User: My starting design is a 74-residue minibinder against a Peptidase S26 domain-containing protein from a Planctomycetota bacterium. How does it sit?

Target: MKAPAIRRLQVNLRRLSWAISLGAICYLAWRFESLTLPANGCSPLARFQVGQTLLTDSHPKIMAVGDALLFRAAGEIHLARVAALRGSDGLDSRTGGSALQTVDGDLGLWVLADNPRCPGRDSSSLGWIKGDDVCARVLFVWPW

Starting design: PRPNPVVTIALPIVLLHHLILVYVFPPSPEEAEEDRKYLAIHMAVIAAIAARDADPDDDGIEGYARRKARRRAQ

Computed backbone of the complex, before any changes:
Amino acid sequence: MKAPAIRRLQVNLRRLSWAISLGAICYLAWRFESLTLPANGCSPLARFQVGQTLLTDSHPKIMAVGDALLFRAAGEIHLARVAALRGSDGLDSRTGGSALQTVDGDLGLWVLADNPRCPGRDSSSLGWIKGDDVCARVLFVWPW
Amino acid sequence: PRPNPVVTIALPIVLLHHLILVYVFPPSPEEAEEDRKYLAIHMAVIAAIAARDADPDDDGIEGYARRKARRRAQ
Repeated sequence: MKAPAIRRLQVNLRRLSWAISLGAICYLAWRFESLTLPANGCSPLARFQVGQTLLTDSHPKIMAVGDALLFRAAGEIHLARVAALRGSDGLDSRTGGSALQTVDGDLGLWVLADNPRCPGRDSSSLGWIKGDDVCARVLFVWPW
Repeated sequence: PRPNPVVTIALPIVLLHHLILVYVFPPSPEEAEEDRKYLAIHMAVIAAIAARDADPDDDGIEGYARRKARRRAQ
């Protein structure tokens, strides 16, 4: 028979372990989300094929040139690739600014769709996208 | 519809966590019963996440937008 104080500690640690586990599951559900490209549609980005499932980060803290993202414009959500970033210093990543930036409201993103067989809206018609309008960063294609 | 990646990651983590508790910190009969209740709660939450995100009409970018809109309304 273990001492009473040790037994209480073991019980409390076990319960804490379960609480942490539940919190972790909720955190995963809050932050990460899937996007499945339907077989009867098309992708504005050539790197993604119909039928694929994309894992997205719905609360991205950083963004890099070359990342795929989902952004809100004109009341709709669009998929595009980051071609350039403009930080709070106003410097474009193509002309001297950083190609890796924190996502805040002042962040400017020049985004391009690159699949001519699937026209999508991008910065060529919308201009610079604000960090506040970023909905998600695509992390990778889910392989299973 | 395809398995939800969040569920696919979460389920092995919960099961591994349970196995660690069974083999590293062996439970008393009362602790084992409590563990089964906690595990059932985790499975119910995972199933709820899968059910809400698995609407077969919610594929594609438009479906993603509908899911996001529903979550903001709640």

Advisor: Binder helices 1 and 2 lie along the target helix carrying Arg14, Arg15 and Trp18, and the start of helix 1 covers target Trp142. A loop meets target Thr36, and helix 3 rests against target Glu33 and Ile77. All structures and outcomes here are computed predictions, unverified by experiment.

User: Binder loop residue Asp59 touches target Thr36 and Pro38, while Lys68 in helix 3 bonds to target Glu33 and Ser58. What's the verdict on p.Asp59Gln with p.Lys68His?

Advisor: Neutral: predicted binding is about unchanged. Both new residues only graze the target, suggesting that the Lys68 salt bridge is dispensable. The start remains the incumbent, the best design so far, on which each candidate is built.

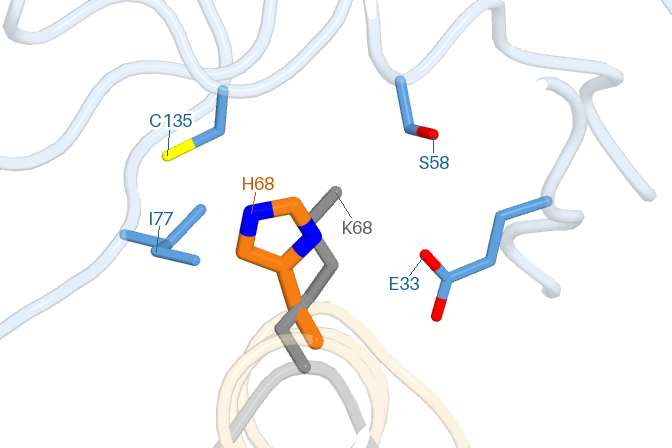
The p.Lys68His swap, old side chain gray and new orange, with target Glu33, Ser58, Ile77 and Cys135 in blue. The close-ups each come from a single predicted structure, whose polar contacts are dashed; a bond that most other predictions lack is treated as absent in the text.

User: Binder Arg2, in the opening loop, grazes target Thr36. How's binding affected by p.Arg2Thr with p.Asp59Gln?

Advisor: Hardly at all, in the model. Both replacements skim target Thr36, so these side chains probably contribute little.

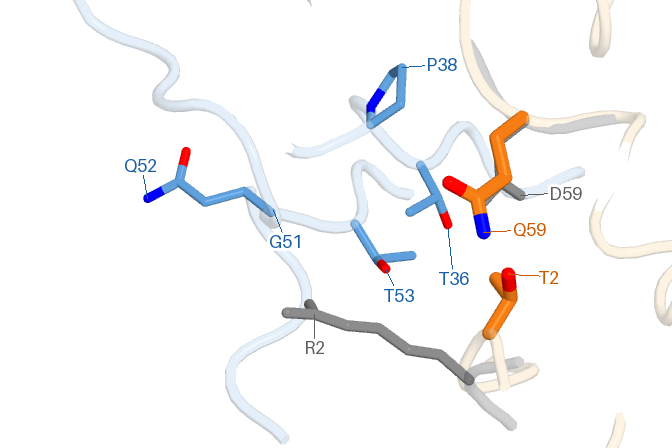
The p.Asp59Gln and p.Arg2Thr swaps near target Thr36, Pro38 and Thr53.

User: In helix 2, binder Tyr38 touches target Arg15 and Trp18, and binder His42 contacts target Trp18, Ser21, Leu22 and Ile25. Does p.Tyr38Phe with p.His42Tyr weaken the interaction?

Advisor: Yes, the predicted interaction weakens. The pair loses its packing against target Arg15 and Ile25, and binder Gly60 loses its backbone bond to target Thr36. The larger tyrosine may shift the binder, though neither swap is isolated.

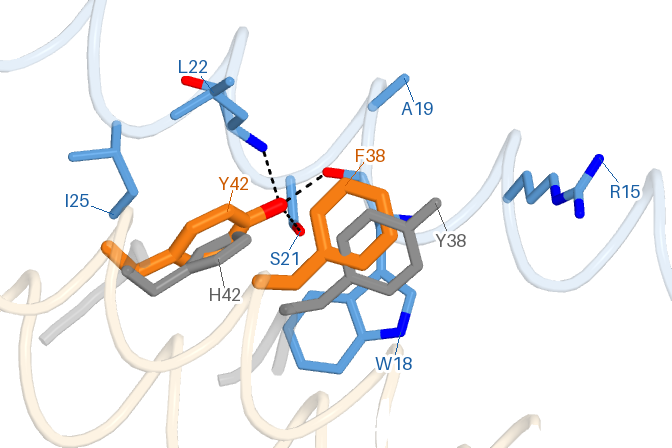
The p.His42Tyr and p.Tyr38Phe swaps with target Arg15, Trp18, Ser21 and Ile25.

User: In helix 3, binder Arg71 pairs with target Glu33, and binder Arg72 sits near the target's own Arg72. Does p.Arg71Glu with p.Arg72Tyr weaken or strengthen the association?

Advisor: Neither, as modelled. The tyrosine rests against target Arg72, but the glutamate faces target Glu33. Relieving one repulsion may offset creating another.

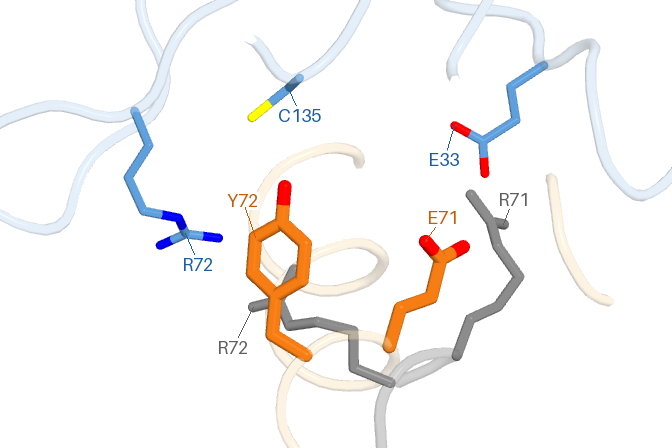
The p.Arg72Tyr and p.Arg71Glu swaps beside target Glu33 and Arg72.

User: Binder Leu21 in helix 1 contacts target Arg14 and Trp18, while binder loop residue Pro26 has no lasting contact. Could p.Leu21Ala with p.Pro26Glu boost affinity?

Advisor: No, predicted binding stays level. Neither new residue holds the target, but binder Glu34 gains a salt bridge to target Arg14, which may compensate.

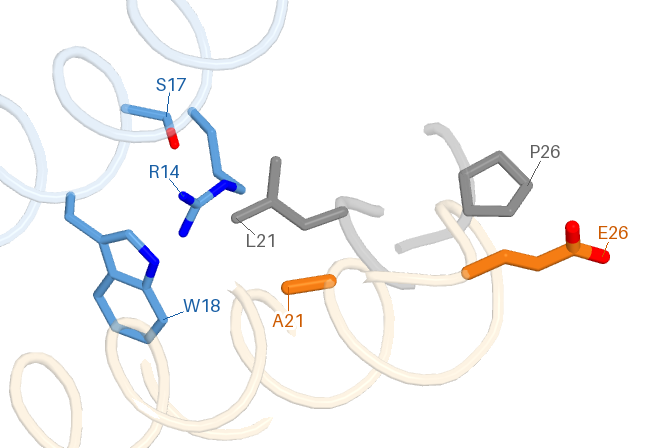
The p.Leu21Ala and p.Pro26Glu swaps with target Arg14, Ser17 and Trp18.

User: Binder Pro5 in helix 1 touches target Ser34, Thr53, Leu55 and Trp142. Is it correct that p.Pro5Tyr, with p.His42Glu beside target Ser21, outperforms the incumbent?

Advisor: No, computed performance is on par. The tyrosine adds hydrogen bonds to the target backbone at Leu28 and Phe32, without net benefit to the pair. The glutamate reproduces the histidine's contacts, which may explain why it is tolerated.

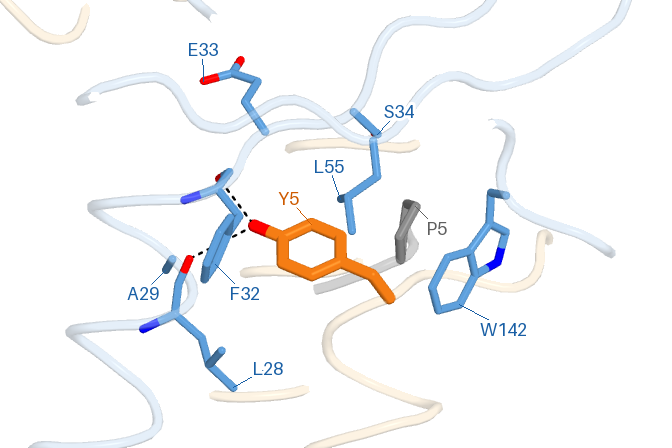
The p.Pro5Tyr swap among target Leu28, Phe32, Leu55 and Trp142.

User: Binder Glu31 in helix 2 leans on target Arg14, as binder Leu21 does. What's the verdict on p.Leu21Thr with p.Glu31Gly?

Advisor: Neutral, by prediction. Threonine keeps the backbone bond to target Arg14 and contact with Trp18, while glycine loses touch. Neither original side chain seems essential.

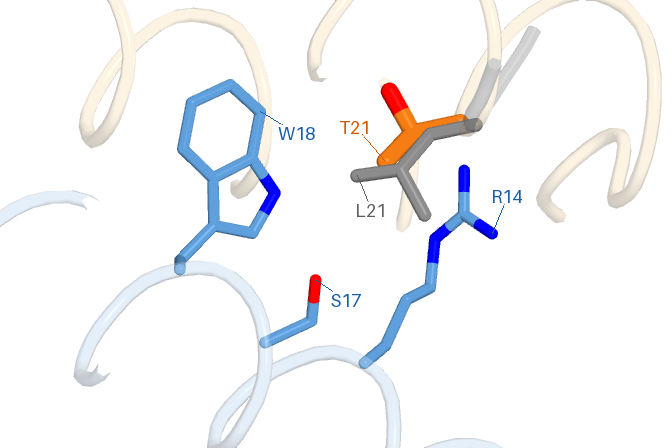
The p.Leu21Thr swap beside target Arg14, Ser17 and Trp18.

User: Binder Ile49 in helix 2 touches target Ala29, and Ile61 in helix 3 meets target Pro44, Ile77 and Leu79. How's binding affected by p.Ile49Leu with p.Ile61Ser?

Advisor: It isn't, really, in the prediction. Leucine keeps the same contact. Serine covers less surface but hydrogen-bonds to the backbone of target Ile77, possibly an even trade.

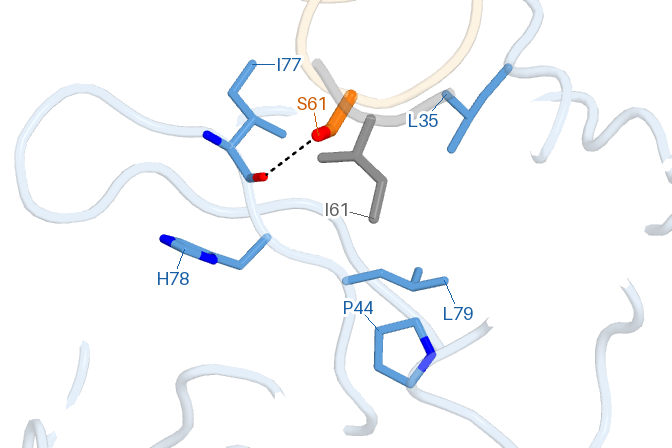
The p.Ile61Ser swap with target Pro44, Ile77 and Leu79.

User: Binder His17 in helix 1 hydrogen-bonds to target Ser17, and binder loop residue Gly60 pairs backbones with target Thr36. Does p.His17Val with p.Gly60Leu weaken the interaction?

Advisor: Yes, it is predicted to. Both bonds disappear, leaving valine against target Trp18 and Ser21, and leucine against target Leu35. Valine's side chain cannot hydrogen-bond, and leucine may distort a loop suited to glycine; either could be responsible.

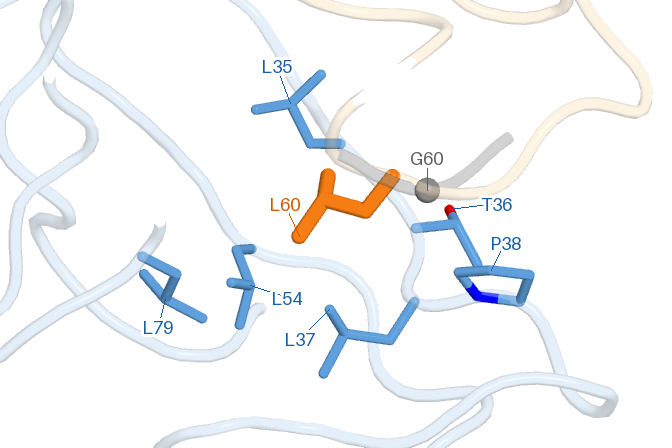
The p.Gly60Leu swap near target Leu35, Thr36 and Pro38.

User: Binder Val6 in helix 1 touches target Leu28, Ala29 and Phe32, while Arg67 in helix 3 bonds to target Glu33 and Ser34. Does p.Val6Ala with p.Arg67Ser weaken or strengthen the association?

Advisor: It does neither in the model. Both shorter residues largely let go, but new hydrogen bonds, from binder Pro3 and Tyr64 to target Ser34 and Glu33 respectively, may compensate.

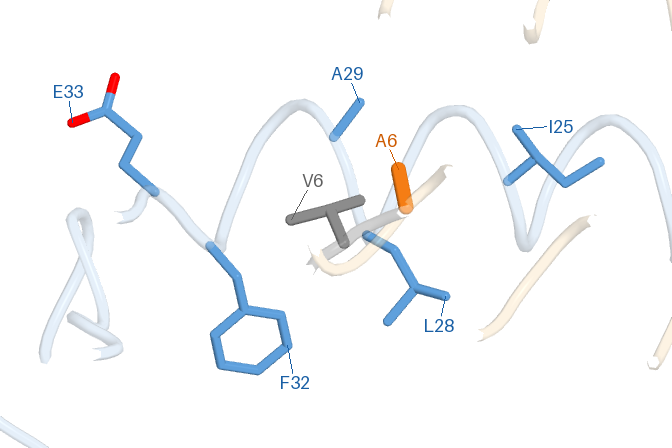
The p.Val6Ala swap with target Leu28, Ala29 and Phe32.

User: Binder Thr8 in helix 1 touches target Trp142, and Asp53 in helix 2 has no stable partner. Could p.Thr8Ile with p.Asp53Arg boost affinity?

Advisor: Yes, predicted binding improves, and this candidate becomes the incumbent. Isoleucine offers target Trp142 a more hydrophobic neighbour. Arginine bonds to the target backbone at Ala29 and Phe32 and forms a salt bridge with Glu33, which binder Lys68 releases. A long, positive side chain plausibly suits that acidic spot, but the swaps' contributions can't be separated.

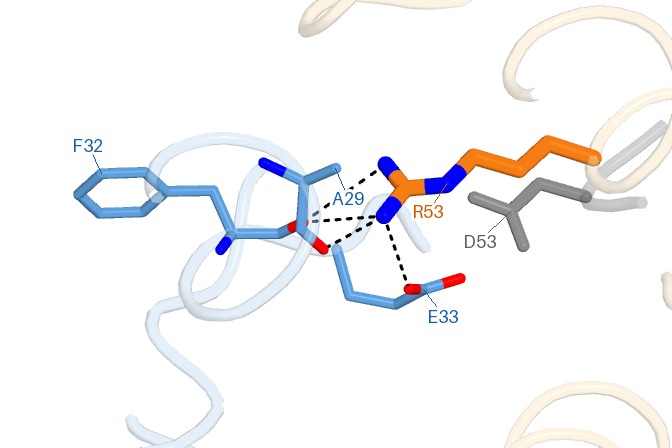
The p.Asp53Arg swap with target Ala29, Phe32 and Glu33.

User: Binder Leu39 in helix 2 touches target Trp18, and binder Asp59 now only skims target Thr36 and Pro38. Is it correct that p.Leu39Pro with p.Asp59Glu outperforms the incumbent?

Advisor: No, it is predicted to underperform. Both positions keep their contacts, but binder Asp35 loses its hydrogen bond and packing with target Trp18. Proline, lacking a backbone hydrogen-bond donor, probably disturbs the helix.

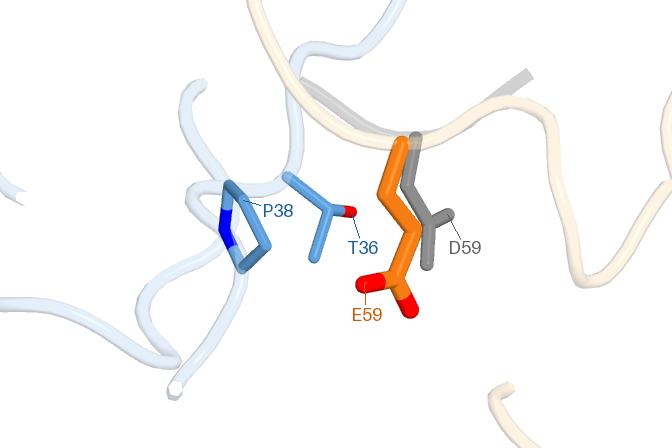
The p.Asp59Glu swap beside target Thr36 and Pro38.

User: Binder Glu31 and Ile49 still touch target Arg14 and Ala29, respectively. What's the verdict on p.Glu31Ala with p.Ile49His?

Advisor: Neutral, with modelled binding about the same. Both contacts become faint, suggesting that neither anchors the interface.

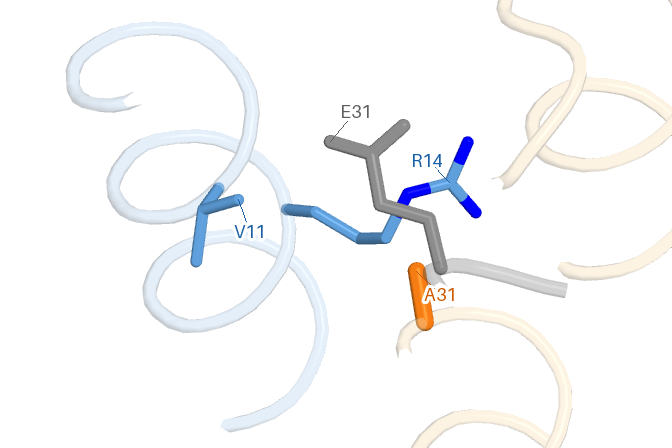
The p.Glu31Ala swap near target Val11 and Arg14.

User: Binder loop residue Phe25 bonds through its backbone to target Arg14. Tyr64 in helix 3 touches target Glu33, Leu35 and Leu70 and hydrogen-bonds to Thr56. How's binding affected by p.Phe25Met with p.Tyr64Phe?

Advisor: Positively, by prediction, so both swaps join the incumbent. Methionine keeps the backbone bond and settles against target Gln10, Leu13 and Arg14. Phenylalanine gives up target Thr56 and Leu35 but gains Ile77, Cys135 and Ala136. A flexible chain and a less polar ring may each fit more snugly, though neither is tested alone.

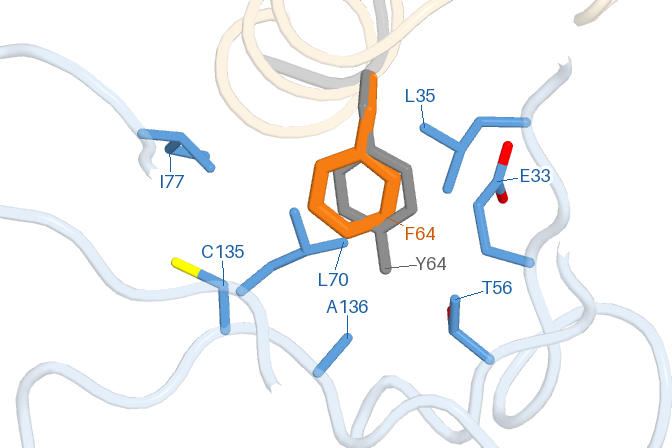
The p.Tyr64Phe swap among target Thr56, Leu70, Ile77, Cys135 and Ala136.

User: Binder Pro3 in the opening loop now touches target Thr53 and Trp142, while Glu34 in helix 2 packs and pairs with target Arg15. Does p.Pro3Ile with p.Glu34Asp weaken the interaction?

Advisor: Yes, the computed interaction weakens. Isoleucine loses the proline's contacts, and the shorter aspartate keeps the salt bridge without the packing. Either loss could matter.

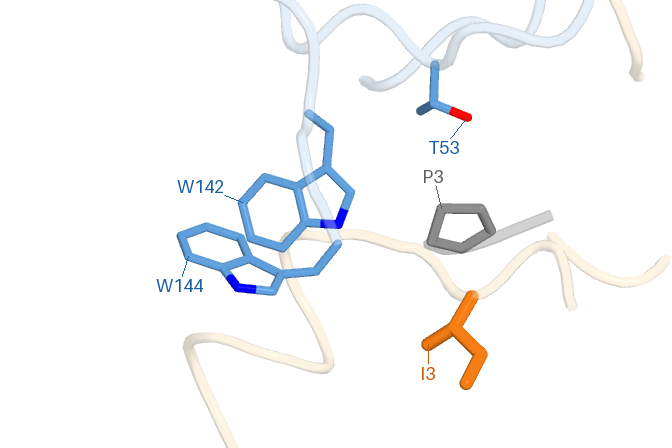
The p.Pro3Ile swap with target Thr53, Trp142 and Trp144.

User: With binder Glu34 paired to target Arg15, and binder Arg72 still near target Arg72, does p.Glu34Leu with p.Arg72Glu weaken or strengthen the association?

Advisor: Weakens it, in the model. The new glutamate forms a salt bridge with target Arg72, but leucine scarcely reaches target Arg15, and binder Pro3 and Met25 lose packing. Those losses apparently outweigh the new pair.

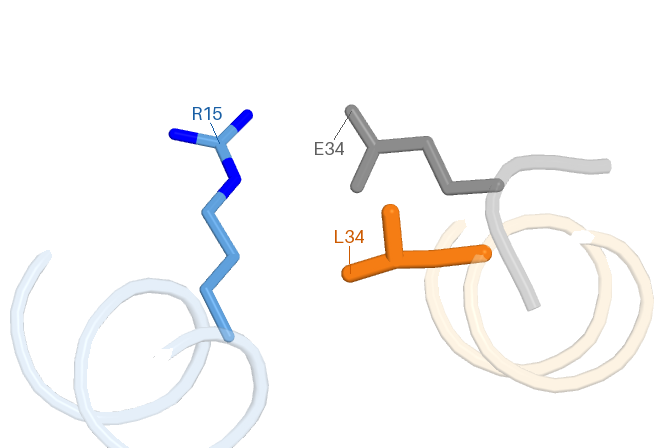
The p.Glu34Leu swap beside target Arg15.

User: Binder Pro3 rests on target Thr53 and Trp142, and binder His17 bonds to target Ser17's side chain and backbone. Could p.Pro3Thr with p.His17Thr boost affinity?

Advisor: No, predicted binding falls sharply. Binder Thr3 only brushes target Trp142 and Trp144, and binder Thr17 makes neither hydrogen bond, perhaps being too short. Both positions look sensitive, though always changed alongside another.

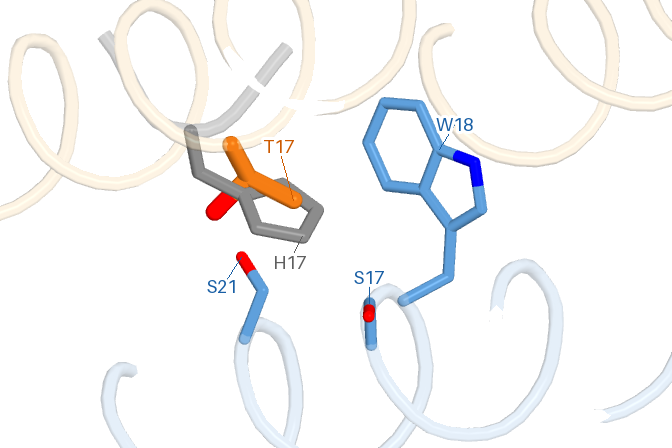
The p.His17Thr swap with target Ser17, Trp18 and Ser21.

User: Binder loop residue Asn4 grazes target Ser34, and binder Pro5 touches target Ser34, Thr53 and Trp142. Is it correct that p.Asn4Gln with p.Pro5Phe outperforms the incumbent?

Advisor: No, it is expected to bind far worse. Glutamine makes no lasting contact, phenylalanine meets target Phe32, Ser34, Leu55 and Trp142, and binder Pro3 and Val6 lose packing. The segment may be displaced, but an earlier candidate tolerates tyrosine here, so ring size alone doesn't explain it.

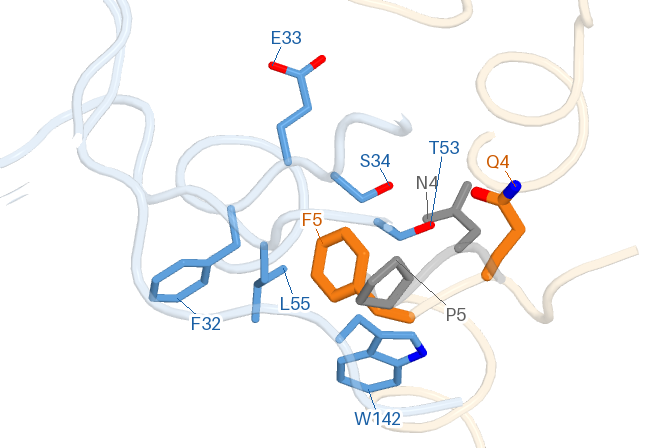
The p.Pro5Phe and p.Asn4Gln swaps near target Phe32, Ser34, Leu55 and Trp142.

User: Binder Pro26 now skims target Gln10 and Arg14, and binder Glu31 touches that same arginine. What's the verdict on p.Pro26Lys with p.Glu31Lys?

Advisor: Unfavourable, with much weaker predicted binding. Binder Lys26 finds no partner, while Lys31 still touches target Arg14 and approaches target Arg7. Since candidates with glycine or alanine at binder position 31 hold level, repulsion is a likelier cause than losing the glutamate.

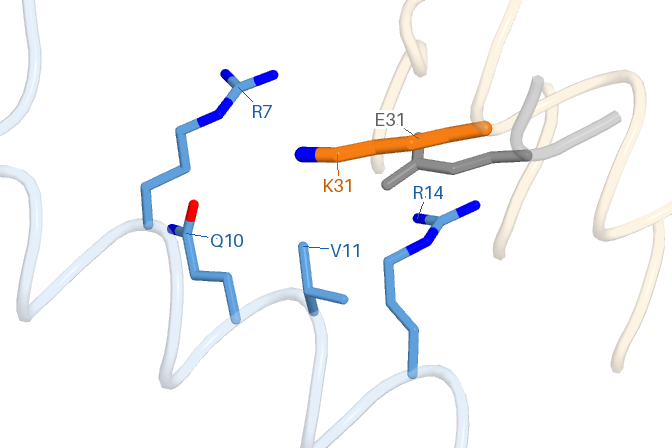
The p.Glu31Lys swap among target Arg7, Gln10, Val11 and Arg14.

User: Which design comes out best overall?

Advisor: The incumbent carrying p.Thr8Ile, p.Phe25Met, p.Asp53Arg and p.Tyr64Phe, which is predicted to bind far better than the start, with a confidently modelled interface.

Final design: PRPNPVVIIALPIVLLHHLILVYVMPPSPEEAEEDRKYLAIHMAVIAAIAARRADPDDDGIEGFARRKARRRAQ

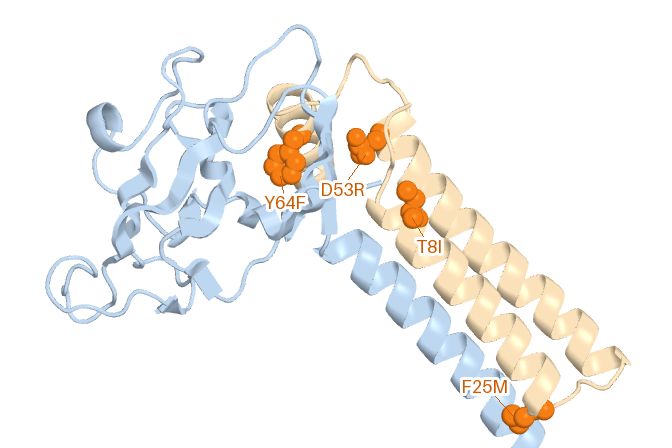
The final complex, target pale blue and binder pale orange, with side chains that differ from the start as orange spheres.

User: What does this target want from a binder?

Advisor: The predictions favour nonpolar packing in three places: binder Pro3, Pro5, Ile8 and Ile9 around target Trp142; binder Met25 against target Leu13 and Arg14; and binder Phe64 against target Leu70 and Ile77.

Along the target helix, they favour acidic binder Glu34 and Asp35 facing target Arg15 and Arg14, with hydrogen-bonding binder His17 and His42 reaching target Ser17 and Ser21. Arginines suit the stretch from target Glu33 to Thr36. In the final model, binder Arg52, Arg67 and Arg71 pair with target Glu33, while binder Arg53 bonds to target Ser34 and Thr36. Binder Gly60 supplies a backbone bond nearby.

They disfavour lysines near target Arg7 and Arg14, proline within helix 2, and changes that loosen binder Pro3, His17 or Glu34. Added bulk at binder positions 42 and 60 is also suspect, whereas positions 21, 49 and 68 appear forgiving. Because every candidate pairs two swaps, these single-position preferences remain inferences.